Researcher: The target is small ribosomal subunit protein uS4 from an unclassified Candidatus Micrarchaeota, possibly just one domain of it: MVIILGDPKKPKKRYESPKKVWDLERISTESKLIRQYGLKSSRELWTFATRVKKFRRYARELLPLGEDGVEKAKPMIARLVKFGILTEQTLDGILSLTTSDLLDRRLQSLVFKKGFAKSIAHARQLITHGAVTIKGRRITVPGYLVSVDEEPAVAARVSA

The starting binder is an antibody Fv: VH: EVQLQQSGAELVKPGSSVKISCKTSGDNIDDAQMNWVKQSHGKSLEWIGNINPANDIIRYNQKFKGKATLTVDKSSSTAYIQLNSLTSEDSAVYYCARGSVGGRAYYYGAFDYWGQGTTLTVSS VL: DIVMTQSPASLSASVGDTVTITCRASEFVSKYLTWYQQKQGGSPQLLVYAASILADAVPSRFSGSGSGTQFSLKINRLQPEDFGTYYCQHSFDFPSAFGGGTKLEIK

This is the structural model for those sequences.
Amino acid sequence: MVIILGDPKKPKKRYESPKKVWDLERISTESKLIRQYGLKSSRELWTFATRVKKFRRYARELLPLGEDGVEKAKPMIARLVKFGILTEQTLDGILSLTTSDLLDRRLQSLVFKKGFAKSIAHARQLITHGAVTIKGRRITVPGYLVSVDEEPAVAARVSA
Amino acid sequence: EVQLQQSGAELVKPGSSVKISCKTSGDNIDDAQMNWVKQSHGKSLEWIGNINPANDIIRYNQKFKGKATLTVDKSSSTAYIQLNSLTSEDSAVYYCARGSVGGRAYYYGAFDYWGQGTTLTVSS
Amino acid sequence: DIVMTQSPASLSASVGDTVTITCRASEFVSKYLTWYQQKQGGSPQLLVYAASILADAVPSRFSGSGSGTQFSLKINRLQPEDFGTYYCQHSFDFPSAFGGGTKLEIK
């Protein structure tokens, strides 16, 4: 089939240029993220994207403060490291965060990557049906962010 | 410390089958997915598939479906790859590999433990 | 399937040089990008995971960077023991895939 990728919709106008390439790449990236992380909707994705934007804004506001800004950021850096979200422990590290950095720490993502589920969708099902535990306690929220300390204790229970 | 010990080199005729073993020591085989990787001379590494001993989920690279069969024997802590209908294209070094459970490398699919490799030669 | 394209295929450099190896994914792989070193006669050894995190005991002259589809491995102040072949791998989705490798030769 010949692909109609150019979408035959655009006559020339006063600002007839198509949307910028970055807009198209963002839309494509969001669709891939939703599928690959097993999210139910764009809203679920935007929840995590908003959190990343807030972290980045915080870091950006602290940059002009130099060493004082780094000192003020230490509690947030420590929390982000605790959850395995941040590897470079600097303001620049926070500025480089992406939505996928948070999505990677979802319980759903870990259940799938640890091999407890056949697919990312199956991982979500296992969690919502109460088959997944952390340190023996059931967690039924696919979007639960798993800390580095909790990660080894994530298990899929044999059905009761 | 996890160690992966593979069976020795194999020289076989075309059309035959071979089974390569990978014995795990220093950790429970049930704790991590075991991966198999092919390295042809002069070519890059190819991921063949993996097997999770805890729930018997097996994933194959489509390229190797029908060629490779992955199994595990939990009682001996040994994973196996069986290669069927061998041709000269199957001559390669075969590795087992896995991540360290509980480490961040494992979550990102990185293999920090590799067997020593098993050289398979299919002579025509 | 996601294809990893690694460049250059081979590279000659002198001790003390800084070299950079690149790896491009055909589709988004987040930070699920790993670098391995393989010395002649040996198995691959983990250098970098999650695009930028050094594995244990790896010298700090190694560094990884990138996210999404574009990745680099940088080796500062090249040492004789750095000779070998370097591979990238993505593990974002199945099947996992490796780059074609970069053979690093020391002049």

Where do they meet?

Modeller: Numbering each chain sequentially, the heavy chain lies along the target's K114 to K118 loop, mostly hydrogen bonding to its backbone. The light chain covers helical residues including L33, Q36, Y37, D101 and D104. Both chains reach the target's K113. All structures and changes in binding here are computed, with no measurement to confirm them.

Researcher: What does heavy D56G with light F28Q do?

Modeller: Predicted affinity increases, and this candidate becomes the parent sequence. Light F28, in CDR-L1, rests against the target's L33 and S100, whereas glutamine hydrogen bonds to the target's Q36 through both backbone and side chain. Heavy position 56, in CDR-H2, has no lasting contact either way. Pairing two amides is a plausible gain, but the substitutions come together, so neither can take the credit.

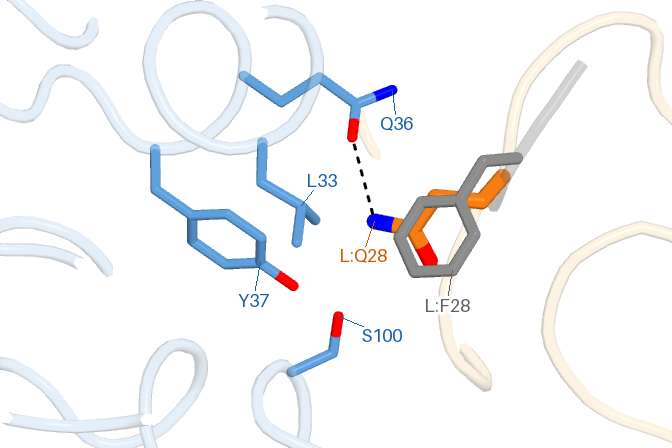
Light F28Q beside the target's L33, Q36, Y37 and S100, with the old side chain gray, the new one orange and target residues blue. Here and below, any dashes link polar atoms that lie close in one sampled model; the text goes by what most predictions agree on, which may be fewer bonds.

Researcher: And heavy R59P/Y107E?

Modeller: Predicted affinity falls sharply, and the candidate cannot be placed reliably on the target. In the parent sequence, heavy R59 hydrogen bonds to the backbone of the target's A117. Heavy Y107, in CDR-H3, bonds to the backbone of D104 and lies against L110, K113 and E151. Proline cannot donate a hydrogen bond, and glutamate would bring negative charge near two acidic residues. Either could be responsible.

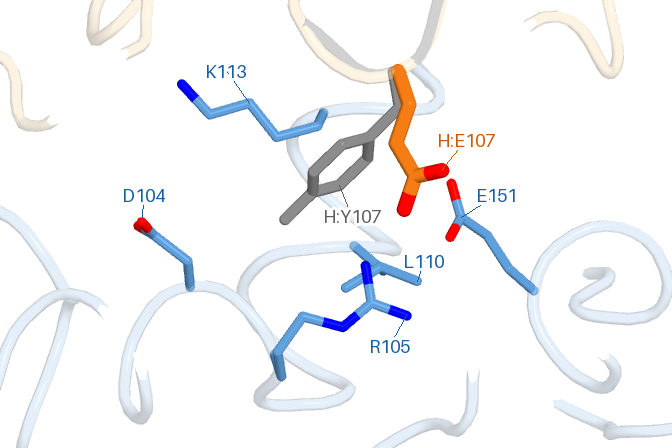
Heavy Y107E laid onto the parent sequence's pose, with the target's D104, R105, L110, K113 and E151.

Researcher: How about heavy Y106V with light F92D?

Modeller: It scores far below the parent sequence, again without a dependable pose. Heavy Y106 normally hydrogen bonds to the backbone of the target's K114. Light F92, in CDR-L3, sits against Q36 and Y37 while its backbone bonds to K113. Two aromatic rings go at once, and putting a charge where a ring was sheltered may be especially costly.

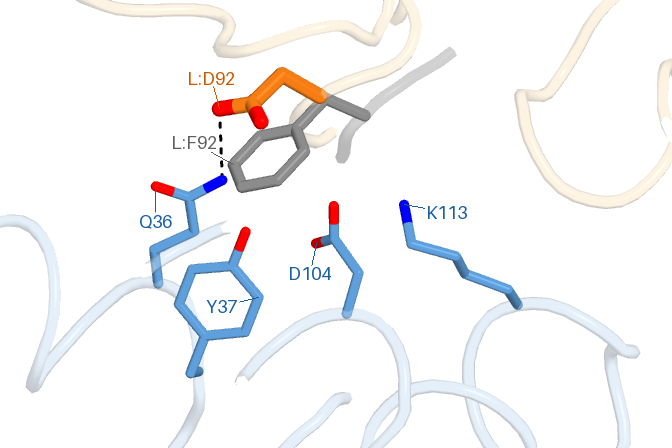
Light F92D with the target's Q36, Y37, D104 and K113.

Researcher: What happens with heavy V101I alone?

Modeller: There is a large decrease in predicted affinity. Neither residue keeps a steady hold on the target, so the contacts do not explain it. The extra methyl group might disturb how CDR-H3 folds.

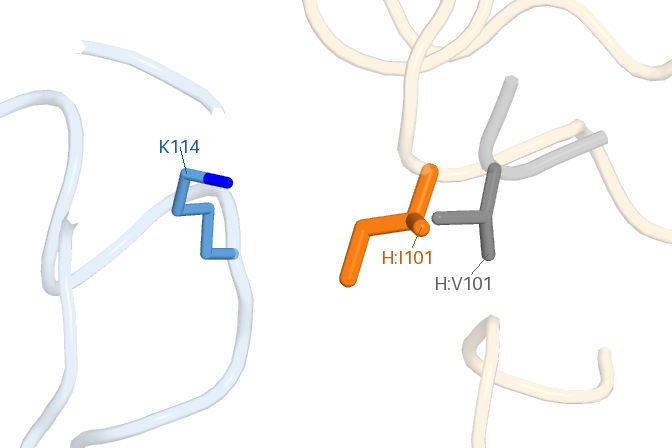
Heavy V101I near the target's K114.

Researcher: What about heavy I57N/Y106N?

Modeller: Predicted affinity decreases. Heavy I57, in CDR-H2, lies against the target's A117 and K118, and asparagine trades that packing for a hydrogen bond to the G115 backbone. Heavy N106 loses the tyrosine's bond to the K114 backbone, although heavy N52 picks one up there. The new polar contacts apparently fail to make up for losing the larger side chains.

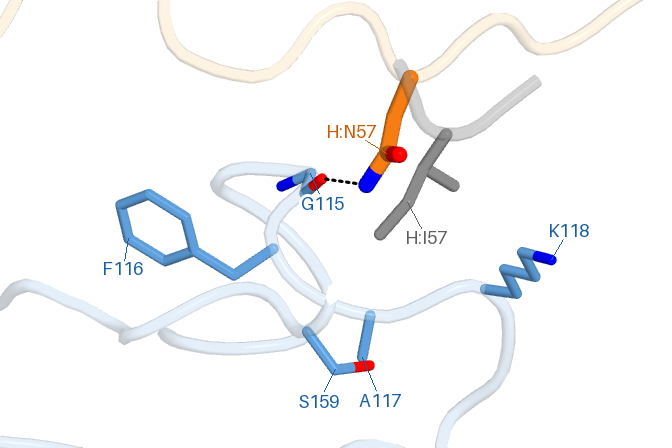
Heavy I57N with the target's G115, F116, A117, K118 and S159.

Researcher: And heavy G102I?

Modeller: This candidate scores below the parent sequence. The position has no stable target contact before or after, but heavy Y106 loses its bond to the target's K114. Glycine allows backbone angles that branched isoleucine resists, so CDR-H3 may be changing shape.

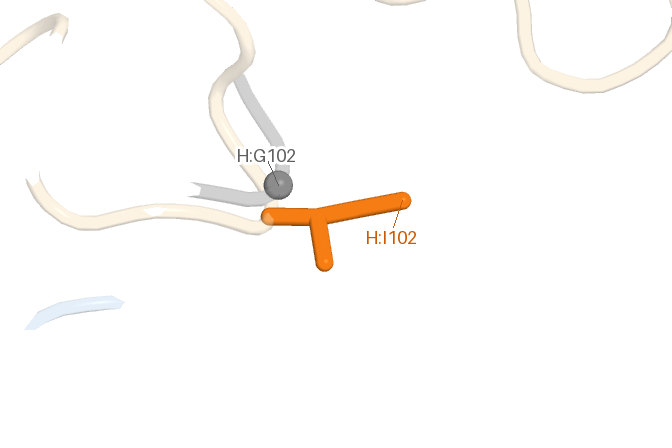
Heavy G102I, with no target residue close enough to draw.

Researcher: How does heavy A105L fare?

Modeller: Predicted affinity rises, and the substitution joins the parent sequence. Neither alanine nor leucine holds a target contact, leaving the gain unexplained, though leucine could help support CDR-H3. The bond from heavy Y106 to the target's K114 disappears here too, so it looks dispensable and is a doubtful explanation for the G102I result.

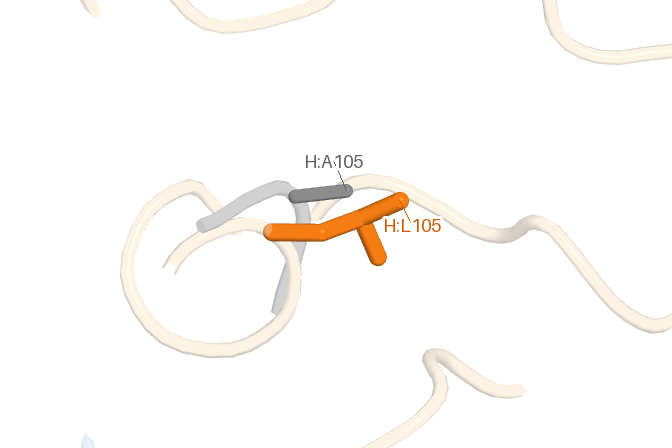
Heavy A105L, with no target residue near enough to show.

Researcher: What comes of light F92Y/F94L?

Modeller: Predicted affinity falls steeply. Light Y92 still meets the target's Q36 but loses Y37 and the backbone bond to K113. Light L94 only grazes the target's F112, where phenylalanine packed against it.

The changes spread. Light E27 loses its salt bridge to the target's R35, and light Q28 leaves L33. Heavy R59 moves from the K118 backbone to F112, and heavy Y107 gains packing on D104. These conservative substitutions seem to shift the whole fit, perhaps because the added hydroxyl lacks room, but their effects cannot be separated.

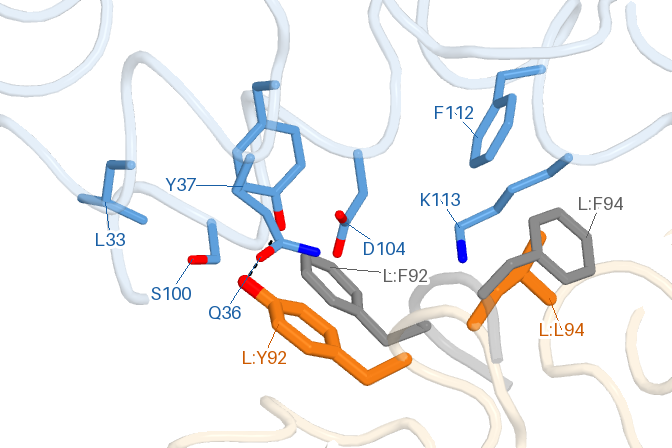
Light F92Y/F94L with the target's L33, Q36, Y37, S100, D104, F112 and K113.

Researcher: And heavy G99I with light Q28F?

Modeller: It scores far below the parent sequence, and its position on the target is uncertain. Restoring phenylalanine removes the amide of light Q28, which hydrogen bonds to the target's Q36 and S100 in the parent sequence. Heavy G99 has no regular target contact, but isoleucine could crowd the base of CDR-H3. Since the starting design docks with light F28, I suspect the glycine replacement contributes.

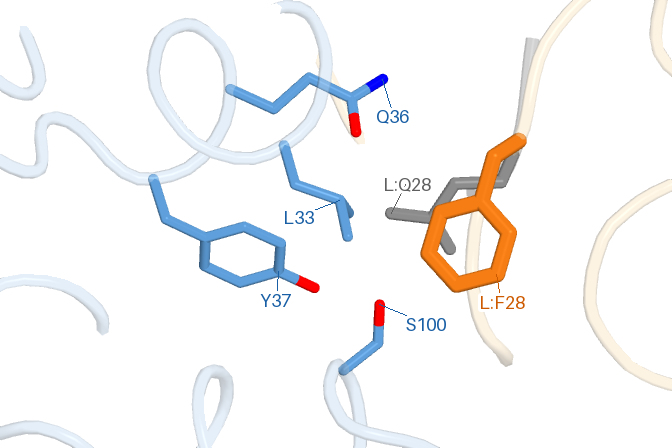
Light Q28F laid onto the parent sequence's pose, with the target's L33, Q36, Y37 and S100.

Researcher: What does light Y32F do?

Modeller: Predicted affinity increases, giving a new parent sequence. Both rings, in CDR-L1, lie against the target's D104 and K113, and the backbone bond from light S91 to K113 is lost. The tyrosine hydrogen bonds to D104 in the starting design but no longer does so by this stage. Removing a hydroxyl without a steady partner may make the ring cheaper to bury.

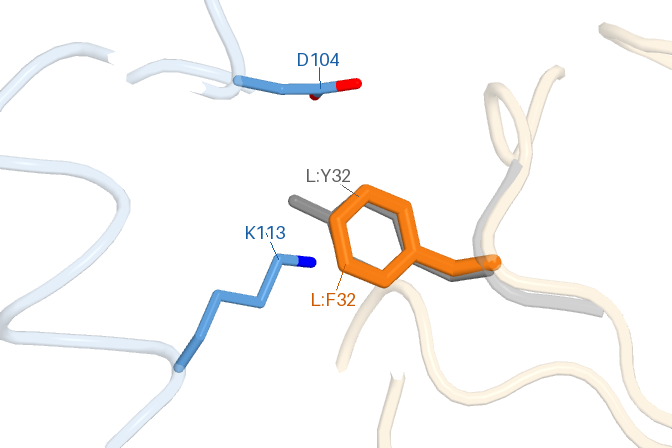
Light Y32F against the target's D104 and K113.

Researcher: How about heavy Q33I with light F32Y?

Modeller: Predicted affinity falls. Heavy Q33, in CDR-H1, rests on the target's G115, while isoleucine only brushes K114 and G115. Tyrosine keeps the ring contacts and restores the light S91 bond, but heavy Y107 loses touch with the target's E151. The reversion undoes a favorable substitution, so the isoleucine's share is unclear.

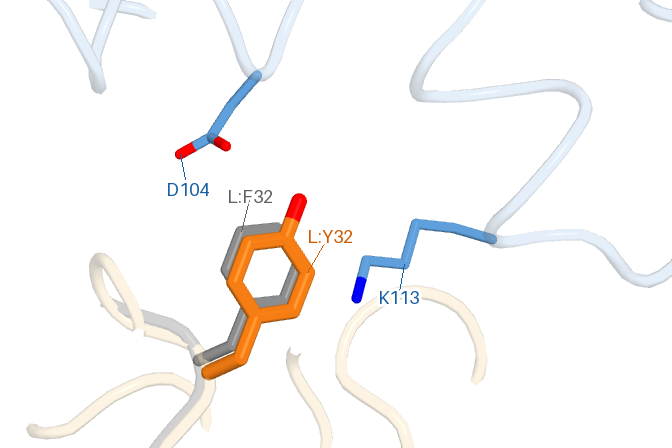
Light F32Y against the target's D104 and K113.

Researcher: And heavy Y107N with light Q28F?

Modeller: Predicted affinity decreases greatly. Heavy N107 touches the target's L110 and K114 and hydrogen bonds to E151, but gives up the K113 packing and the bond to the D104 backbone. Heavy R104 also loses its salt bridge to E151. Light F28 lies against L33, Y37 and S100 without the bonds to Q36, and the light S91 bond returns. Asparagine is probably too short to span the tyrosine's site, though both substitutions may cost something.

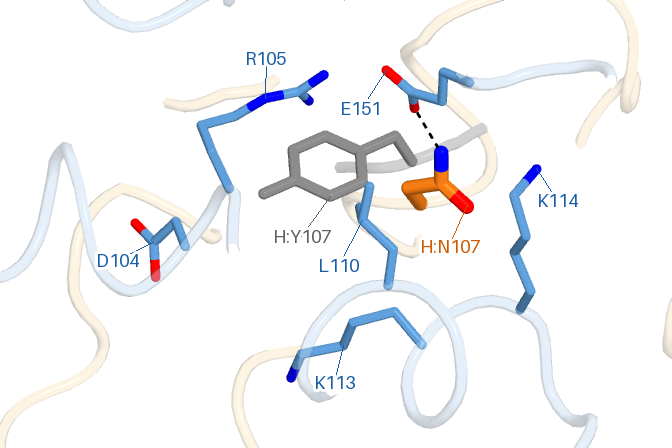
Heavy Y107N with the target's D104, R105, L110, K113, K114 and E151.

Researcher: What about heavy R59F?

Modeller: Predicted affinity is essentially unchanged, and the parent sequence stays. The arginine's bond to the target's A117 backbone gives way to ring packing against F112 and K118. That looks like an even trade, suggesting that this CDR-H2 position needs no positive charge.

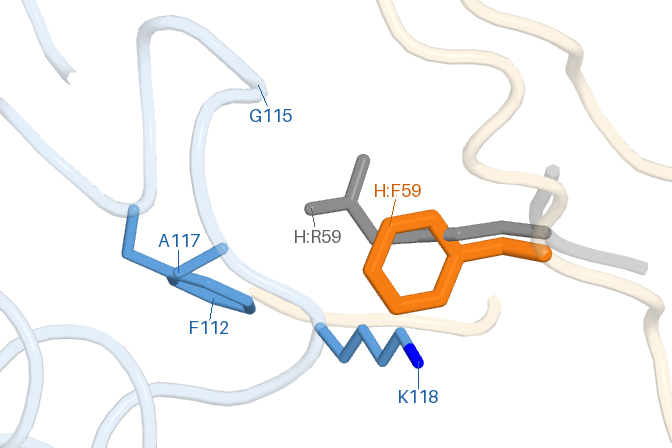
Heavy R59F with the target's F112, G115, A117 and K118.

Researcher: And light F94M?

Modeller: It scores about level with the parent sequence and is not carried forward. Methionine makes only slight contact with the target's F112, while heavy R59 gains a bond to that residue's backbone, possibly compensating. The ring here seems replaceable, which hints that F92Y mattered more in the earlier pair, although leucine and methionine may behave differently.

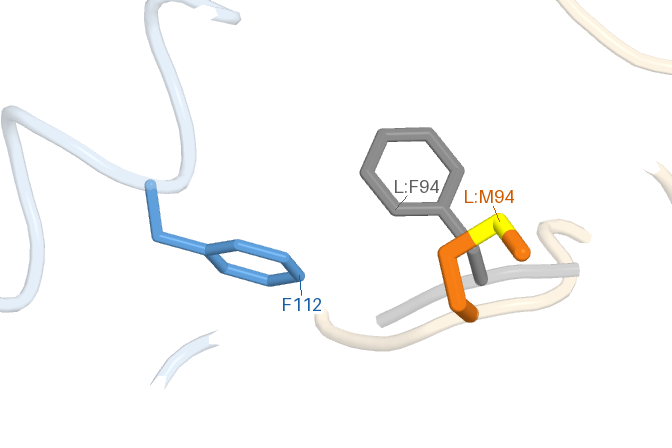
Light F94M beside the target's F112.

Researcher: Which design is best overall?

Modeller: The one with heavy D56G/A105L and light F28Q/Y32F. Its predicted affinity is far above that of the start, and its interface is modelled with confidence. Its sequence is: VH: EVQLQQSGAELVKPGSSVKISCKTSGDNIDDAQMNWVKQSHGKSLEWIGNINPANGIIRYNQKFKGKATLTVDKSSSTAYIQLNSLTSEDSAVYYCARGSVGGRLYYYGAFDYWGQGTTLTVSS VL: DIVMTQSPASLSASVGDTVTITCRASEQVSKFLTWYQQKQGGSPQLLVYAASILADAVPSRFSGSGSGTQFSLKINRLQPEDFGTYYCQHSFDFPSAFGGGTKLEIK

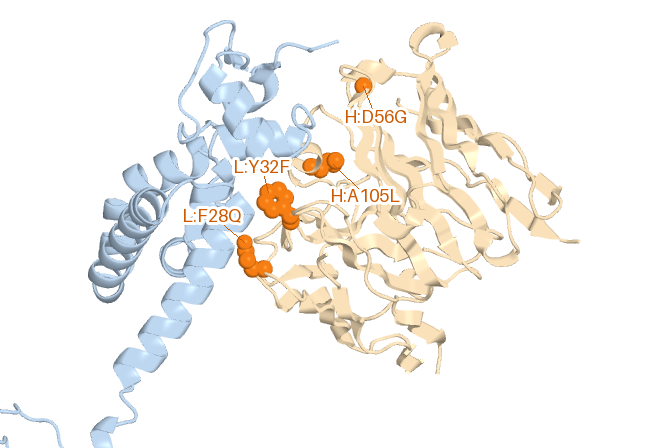
The final complex, with the target pale blue, the binder pale orange and side chains that differ from the start as orange spheres.

Researcher: So what does this target want from a binder?

Modeller: The predictions favor aromatic rings around the target's K113: tyrosine at heavy 107, reaching L110 and the D104 backbone, and phenylalanine at light 32 and light 92, the latter covering Q36 and Y37. They also favor glutamine at light 28, facing Q36. The evidence for light 32 is the cleanest, since the others change only in pairs.

Along the target's loop, the best model has heavy N52 and N55 bonding to the G115 backbone and hydrophobic heavy I57 against A117 and K118. Salt bridges join light E27 to the target's R35, light K31 to D101 and heavy R104 to E151, though none is tested directly. Heavy 59 tolerates phenylalanine, and light 94 methionine.

The predictions argue against small or acidic replacements for heavy Y107 and light F92, and against added hydroxyls at light 32 and probably light 92. Within CDR-H3, they favor leucine at heavy 105 but disfavor isoleucine at heavy 101, 102 and possibly 99, even though none of these positions holds a steady contact with the target.